# Substitutions in a nanobody designed against a PepSY domain

The target, a PepSY domain-containing protein from Alphaproteobacteria: MKTPLIIATLIATFAPAAAFATDDCPSVPRDQWLSVAAITAKAEKLGYKVRKVEVDDGCLEAYATDKAGKRVEIYFHPGTGNVVKVKADD

The starting nanobody: QVQLQESGGGLVQPGGSLRLSCAASGSIGVALIAGWYRQTPGNQRELVATISLPGDTNYADSLKGRFTISRENAENTVYLQMNSLKPEDTAIYYCKYEIEGAYTPVQTYWGQGTQVTVSS

Predicted complex (target, then binder):
């Protein structure tokens, strides 16, 4: 017997590896990416002081300082320029 | 779905203090601006204070120095510290978030409001 309910096993293989379960940036063709200068300008318009911008896992990541003087990492979607997340720069 | 919950309101004597909290929950993007507004019966909501994602603050001129807005990004929470309260501060206080998703434009969310009453 053993129950076709073990069929749940074949379903389980996809769930935890849902490739897009995080708030990471999806793959965007590089010809659609905004420039580092554009991202720097966006972060500065938001009120951050930007030190550098790098590529990280398909995002444009700004290393910046907030209004309180705290160092942060700002993740931007490279195609839209929208903020994906902000985390402390430890 | 974003849900906002205010807390910390209540009855206080003139000269007293209250601290309002507004927590955002649910599946949310990034709050570019959060703020507090207040409303008395028969009037429009008026600005109390806003705070941007990097921490830039703006206050209604008449309230500057008595009220302090702050935010805790890790908890998606915004606070309003209200000191030296006066009877004219009596109102329903609403929090407001302006939230941007990775693929969605900025959307506005309001809390349900919390009553602040200042009376002798």
């Amino acid at each position: 017997m053993k129950t076709p309910l073990i069929i749940a096993t074949l379903i389980a293989t996809f769930a935890p590896a849902a490739a897009f379960a995080t708030d990471d940036c999806p793959s965007v063709p590089r010809d659609q990416w905004l420039s580092v200068a554009a991202i720097t300008a966006k972060a500065e318009k938001l009120g951050y002081k930007v030190r550098k911008v790098e590529v990280d896992d398909g995002c444009l990541e700004a290393y910046a300082t907030d209004k309180a003087g705290k160092r942060v990492e700002i993740y931007f979607h490279p195609g839209t320029g929208n903020v994906v997340k902000v985390k402390a720069d430890d | 779905q974003v849900q906002l919950q205010e807390s910390g309101g209540g009855l206080v004597q003139p000269g007293g203090s209250l601290r309002l909290s507004c927590a955002a929950s649910g599946s949310i993007g990034v709050a570019l601006i959060a703020g507090w507004y207040r409303q008395t019966p028969g009037n429009q909501r008026e600005l109390v204070a806003t705070i941007s994602l990097p921490g830039d603050t703006n206050y209604a001129d008449s309230l500057k120095g008595r009220f302090t807005i702050s935010r805790e990004n890790a908890e998606n929470t915004v606070y309003l510290q209200m000191n030296s309260l006066k009877p004219e501060d009596t109102a329903i206080y609403y929090c407001k978030y302006e939230i941007e998703g990775a693929y969605t434009p900025v959307q506005t969310y309001w809390g349900q409001g919390t009553q602040v009453t200042v009376s002798s």

In the starting model, the nanobody's CDR2 loop lay against target residues Leu46, Gly47, Tyr48, Asp66, Lys67 and Val86. CDR3 met Pro26 and a target loop carrying His77, Thr80, Asn82 and Val83, while CDR1 also touched Val83. Numbering is sequential along each chain, without an antibody scheme.

All structures and effects on binding came from computer modelling, and none was measured. Each trial was compared with the parent sequence, the best design up to that point.

## Trial 1. Position 54

Lysine was put in place of CDR2 Pro54, which packed against target Leu46, Gly47, Tyr48 and Asp66 and shared a backbone hydrogen bond with Lys67. The substitution was predicted to weaken binding greatly, and no reliable complex emerged. A long, charged side chain probably fitted poorly in this close space beside target Lys67.

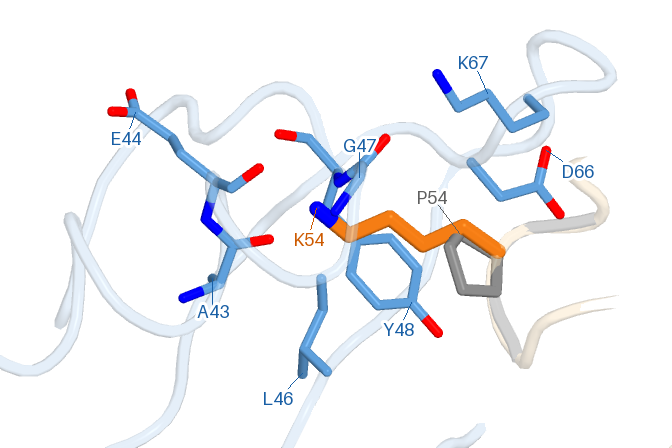
Lysine (orange) in place of Pro54 (gray), overlaid on the parent pose near target Leu46, Tyr48 and Lys67 (blue). These views use one predicted model apiece and draw its polar contacts as dashes; the text follows the consensus of the predictions, so the two can differ.

## Trial 2. Position 56

Glutamine went in place of CDR2 Asp56, which rested against target Lys67. Predicted binding was essentially unchanged, and the parent sequence stayed. Glutamine kept the contact and added a hydrogen bond to Lys67, perhaps only compensating for the lost negative charge.

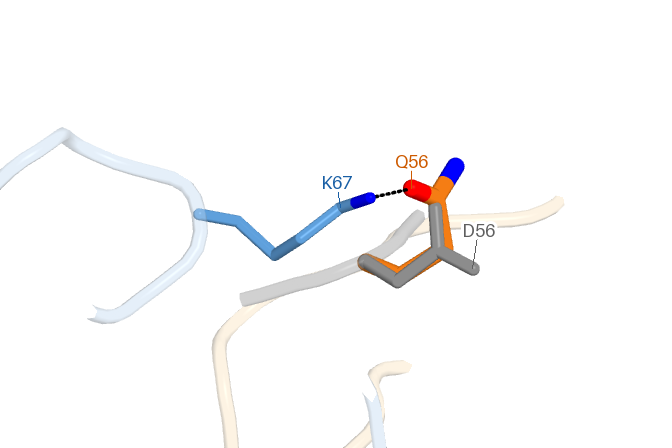
Glutamine in place of Asp56, with target Lys67.

## Trial 3. Position 101

Alanine was tried in place of CDR3 Gly101, whose backbone hydrogen-bonded to target Asn82. This was predicted to strengthen binding, and the variant became the parent sequence. The bond remained, and binder Leu32 and Ala102 gained contacts with target Val83 and His77, respectively. Alanine restricts the backbone more than glycine and may have steadied the loop.

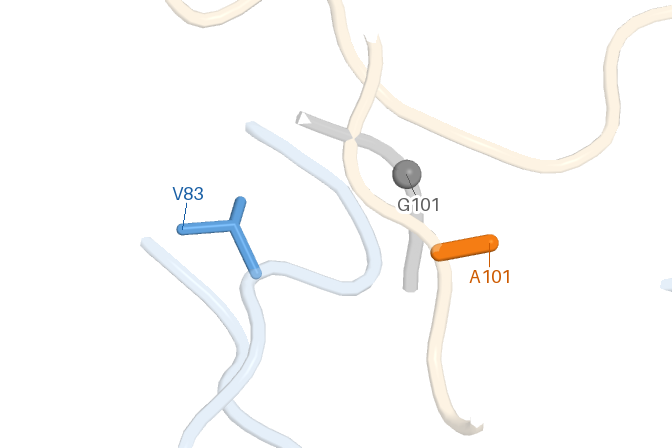
Alanine in place of Gly101, with target Val83.

## Trial 4. Position 30

Isoleucine was put in place of CDR1 Val30, which packed against target Val83. Binding was predicted to weaken sharply. Isoleucine still touched Val83, but the nanobody shifted on the target, suggesting that this arrangement could not readily absorb the extra carbon.

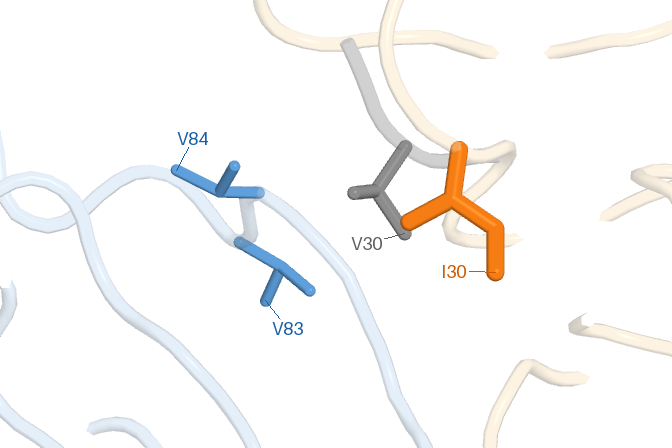
Isoleucine in place of Val30 near target Val83 and Val84, with the parent overlaid on the new pose.

## Trial 5. Position 54

This trial placed glycine instead of Pro54, whose ring lay against target Leu46, Gly47, Tyr48 and Asp66. The predicted result was much weaker binding, with no dependable placement of the nanobody. Glycine removed both the ring's packing and its rigidity, and either loss could have been responsible.

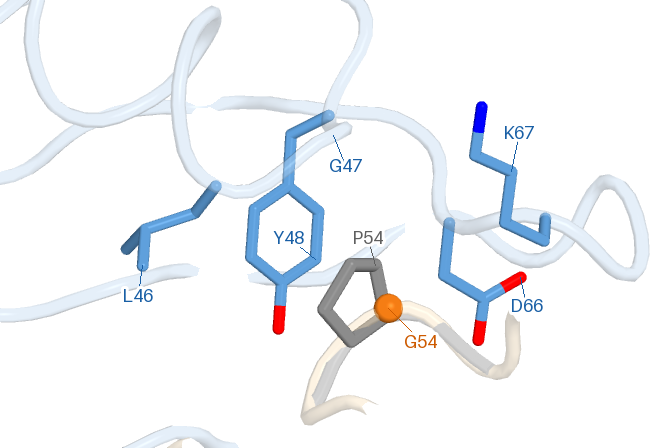
Glycine in place of Pro54, overlaid on the parent pose near target Leu46 to Tyr48, Asp66 and Lys67.

## Trial 6. Positions 52 and 54

Threonine in place of Ser52 was combined with glycine in place of Pro54. The serine only grazed target Leu46, while the proline packed against Leu46 to Tyr48 and Asp66. The pair was predicted to strengthen binding, and both entered the parent sequence.

Thr52 packed against Leu46 and hydrogen-bonded to its backbone, and Gly54 formed backbone hydrogen bonds with Leu46 and Lys67. The backbones of binder Leu53 and Thr104 gained bonds to target Tyr48 and Asn82, respectively, although binder Tyr103 lost a contact with Thr80. Comparison with trial 5 showed that threonine made the difference when glycine was present. It plausibly anchored the loop while glycine let the two backbones approach, but it was never tested alone.

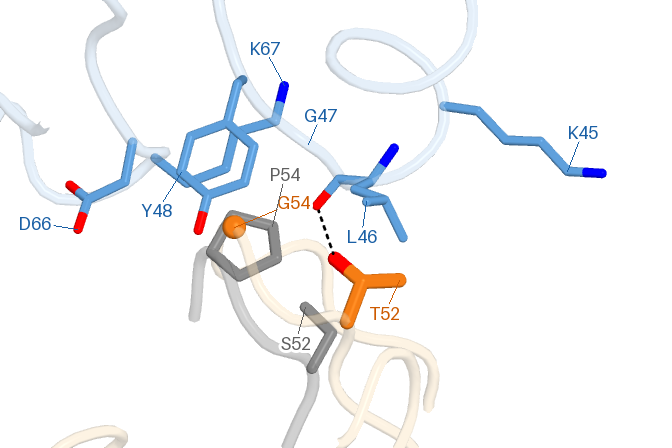
Threonine in place of Ser52 and glycine in place of Pro54, with target Leu46 to Tyr48 and Lys67.

## Trial 7. Position 30

Isoleucine in place of Val30, the CDR1 contact with target Val83, was tested on the new parent sequence. Binding was predicted to stay about the same, so valine remained. Isoleucine reached target Val84 as well as Val83, while binder Leu53 lost touch with target Val86. The contrast with trial 4 suggested that room at this position depended on how CDR2 sat.

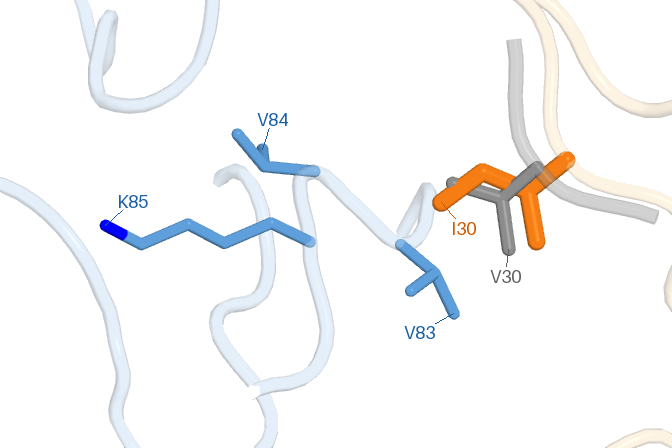
Isoleucine in place of Val30, with target Val83, Val84 and Lys85.

## Trial 8. Position 103

Serine went in place of CDR3 Tyr103, which packed against target Pro26 and His77 and hydrogen-bonded to His77. A large loss of binding was predicted, and the complex could not be modelled with confidence. Serine retained a hydroxyl but was probably too small to cover His77.

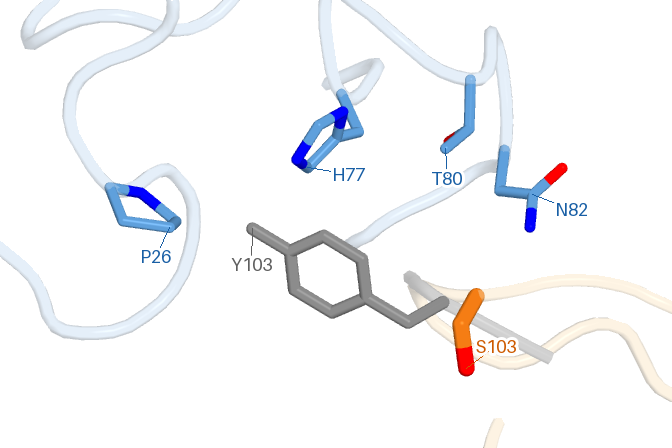
Serine in place of Tyr103, overlaid on the parent pose near target Pro26 and His77.

## Trial 9. Position 30

Lysine was tried in place of Val30, the binder's nonpolar partner for target Val83. It was predicted to weaken binding severely and left the nanobody's position uncertain. The likely cost was bringing a charge onto a hydrophobic patch with target Lys85 nearby.

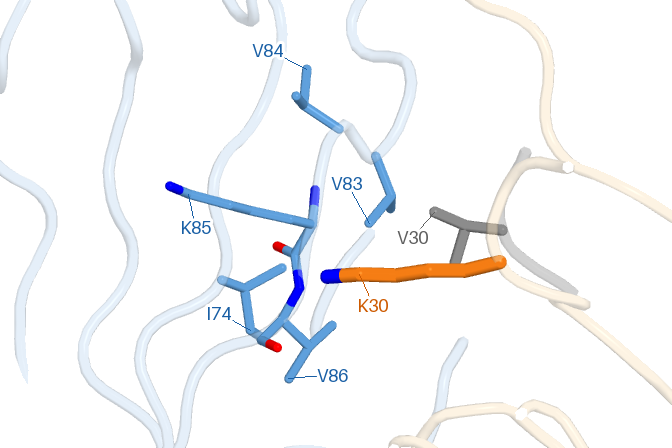
Lysine in place of Val30, overlaid on the parent pose near target Val83 to Val86.

## Trial 10. Positions 54 and 104

Valine in place of Gly54 accompanied glycine in place of CDR3 Thr104. Both old residues hydrogen-bonded through their backbones, Gly54 to target Leu46 and Lys67 and Thr104 to Asn82. Together the substitutions were predicted to weaken binding greatly.

The nanobody moved, and Val54 packed against Gly47, Tyr48, Asp66 and Lys67 without glycine's bonds. Gly104 made no stable contact. Binder Thr52 left Leu46 and Leu32 left Val83, although Val30 gained a backbone bond to Val83. Crowding at 54, added flexibility at 104, or both may have been to blame.

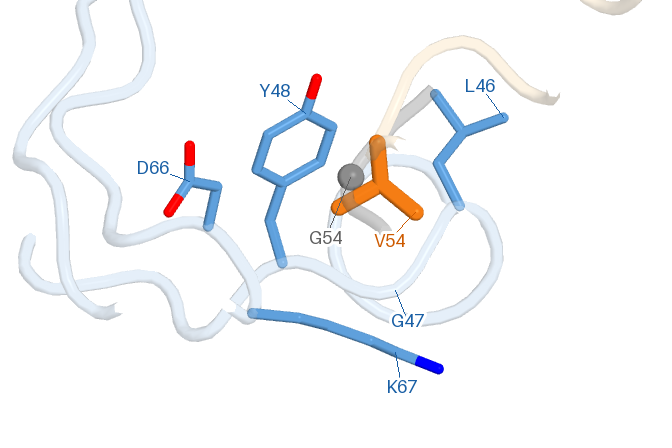
Valine in place of Gly54, with target Leu46 to Tyr48, Asp66 and Lys67.

## Trial 11. Positions 54 and 101

Lysine in place of Gly54 was paired with isoleucine in place of Ala101. These small residues made backbone bonds to target Leu46 and Lys67, and to Asn82, respectively. Predicted binding fell steeply, and no credible complex was found. Lysine at 54 had already fared badly in trial 1, but the bulkier residue at 101 could also have contributed.

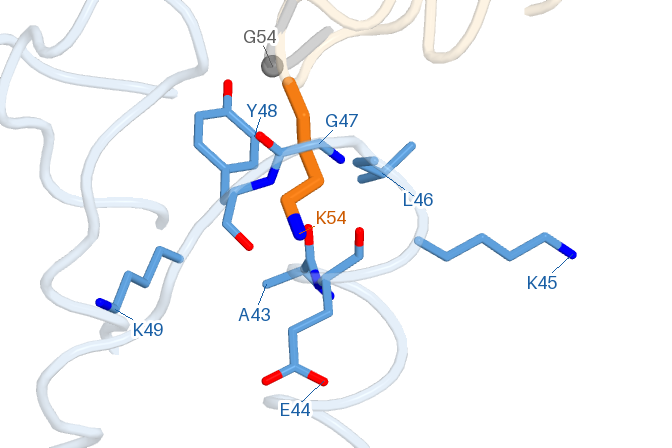
Lysine in place of Gly54, overlaid on the parent pose near target Lys45 to Tyr48.

## Trial 12. Positions 52 and 102

The substitutions were isoleucine in place of Thr52, which gripped target Leu46, and tryptophan in place of Ala102, which touched His77 and made backbone bonds to Thr80 and Asn82. They were predicted to weaken binding markedly, with no trustworthy docking. Isoleucine lacks threonine's hydrogen-bonding hydroxyl, and tryptophan may have crowded the target loop; the two effects could not be separated.

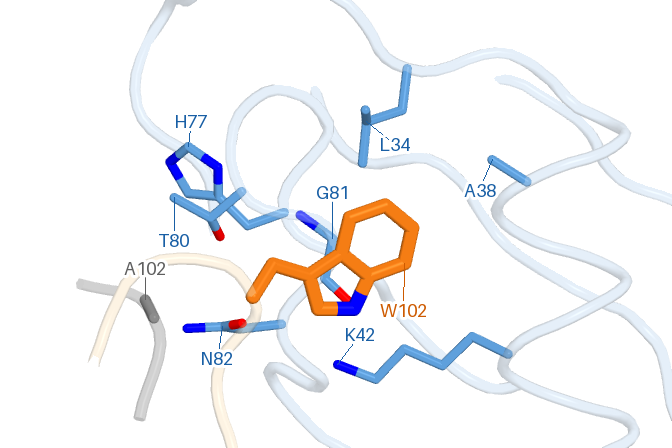
Tryptophan in place of Ala102, overlaid on the parent pose near target His77, Thr80 and Asn82.

## Trial 13. Position 53

Glutamine was put in place of CDR2 Leu53, which packed against target Tyr48 and Val86 and made a backbone bond to Tyr48. The model predicted far weaker binding and gave no convincing complex. A polar amide was presumably a poor match for these aromatic and aliphatic neighbours.

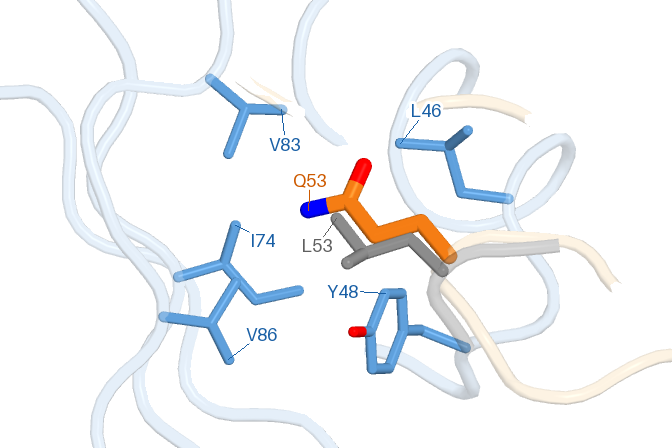
Glutamine in place of Leu53, overlaid on the parent pose near target Leu46, Tyr48 and Val86.

## Trial 14. Positions 103 and 104

Leucine in place of Tyr103 came with isoleucine in place of Thr104. The tyrosine touched target Pro26 and hydrogen-bonded to His77, and the threonine's backbone bonded to Asn82. This combination was predicted to strengthen binding and became the parent sequence.

Leu103 packed against His77 without the hydrogen bond or the Pro26 contact, and Ile104 kept the bond to Asn82. These contacts did not explain the gain, and neither substitution could be credited alone. Alongside trial 8, the result suggested that nonpolar bulk mattered more at 103 than a hydroxyl.

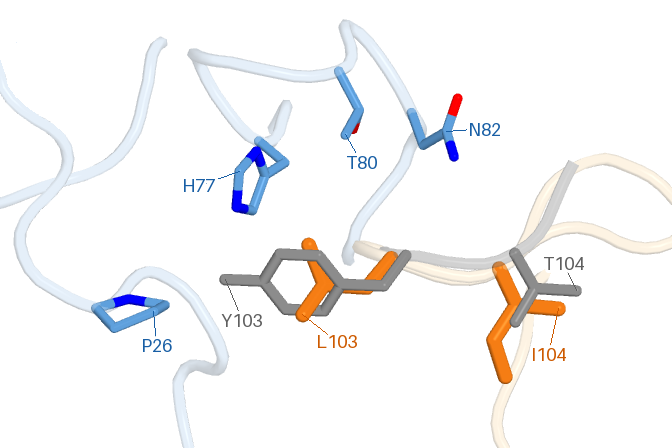
Leucine in place of Tyr103 and isoleucine in place of Thr104, with target Pro26, His77 and Asn82.

## Trial 15. Positions 30 and 54

Threonine went in place of Val30, which touched target Val83, and proline in place of Gly54, which bonded to the backbones of Leu46 and Lys67. The pair was predicted to weaken binding substantially. Thr30 still met Val83, and proline regained its original contacts, but binder residues 52, 53 and 54 lost their bonds to target Leu46 and Tyr48. Proline, lacking a backbone NH, probably disrupted this network, although the more polar Thr30 may have added to the loss.

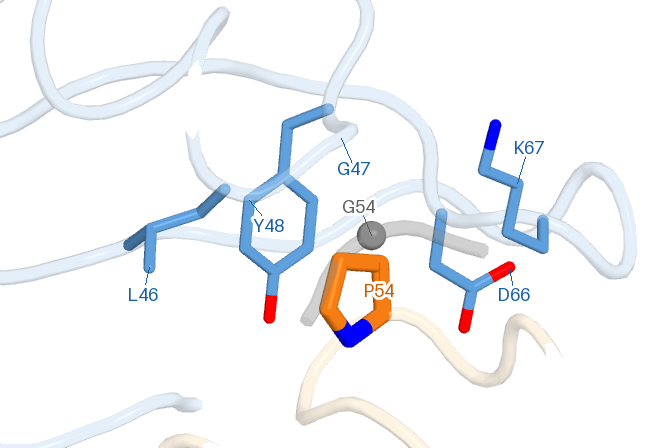
Proline in place of Gly54, with target Leu46 to Tyr48, Asp66 and Lys67.

## Trial 16. Positions 52 and 101

Serine in place of Thr52, which held target Leu46, was combined with glycine in place of Ala101, whose backbone bonded to Asn82. Much weaker binding was predicted. Both positions kept their contacts, and only the packing of binder Ala102 against target His77 disappeared, a small change for so large an effect. Each substitution removed a methyl group and may have loosened its loop, consistent with trials 3, 5 and 6.

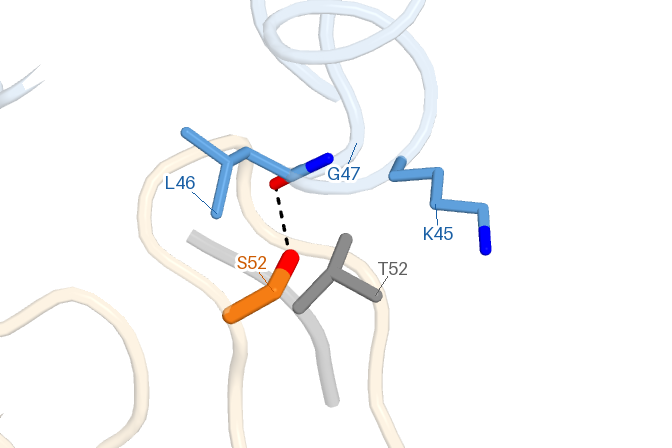
Serine in place of Thr52, with target Lys45, Leu46 and Gly47.

## Trial 17. Positions 54 and 102

Alanine in place of Gly54 was tested with tyrosine in place of Ala102. Gly54 bonded to target Leu46 and Lys67, while Ala102 touched His77 and bonded to Thr80 and Asn82. Binding was predicted to weaken greatly. Ala54 packed against Gly47 and Tyr48 but lost the Leu46 bond; Tyr102 reached Pro26 and Val84 but lost the Thr80 bond. Added bulk at either position may have cost more in backbone bonding than it returned in packing.

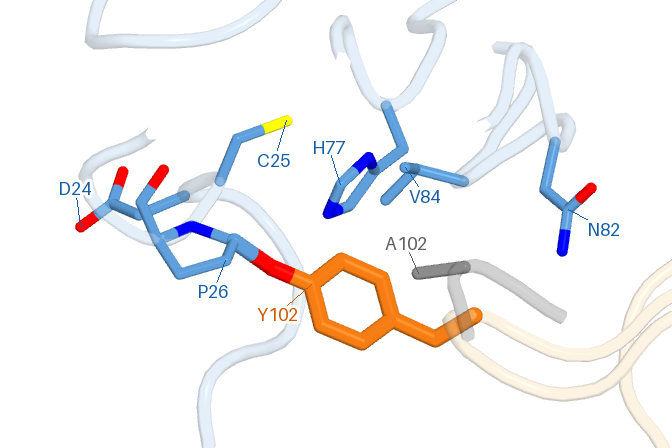
Tyrosine in place of Ala102, with target Pro26, His77, Asn82 and Val84.

## The resulting design

The best design came from trial 14 and carried Thr52, Gly54, Ala101, Leu103 and Ile104. Its interface was modelled with confidence, and it was predicted to bind far more strongly than the starting nanobody.

Its sequence: QVQLQESGGGLVQPGGSLRLSCAASGSIGVALIAGWYRQTPGNQRELVATITLGGDTNYADSLKGRFTISRENAENTVYLQMNSLKPEDTAIYYCKYEIEAALIPVQTYWGQGTQVTVSS

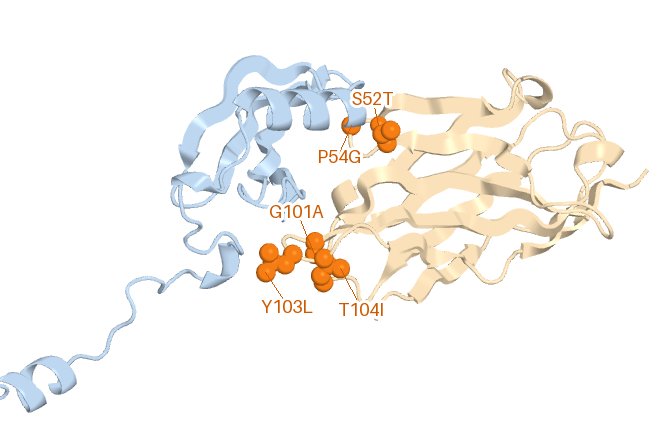
The final complex, with the target pale blue, the nanobody pale orange and the substituted side chains as orange spheres.

## What the target favored

In CDR2, the predictions favored a close backbone fit against target Leu46, Tyr48 and Lys67. This called for threonine at binder position 52 together with glycine at 54, and hydrophobic leucine at 53 against Tyr48 and Val86. Position 56 accepted aspartate or glutamine. In CDR1, nonpolar Val30 and Leu32 covered target Val83.

In CDR3, the predictions favored alanines at 101 and 102 and isoleucine at 104, all bonding through their backbones to target Asn82, with a sizeable hydrophobic residue at 103 against His77. Binder Glu100, never varied, bonded to the backbone of Val83 and formed a salt bridge with target Lys42 in the final model.

The predictions disfavored lysine at 30 or 54, glutamine at 53 and serine at 103. They also argued against any side chain at 54 once Thr52 and Gly54 were established, and against large aromatics at 102, although that evidence came only from paired substitutions.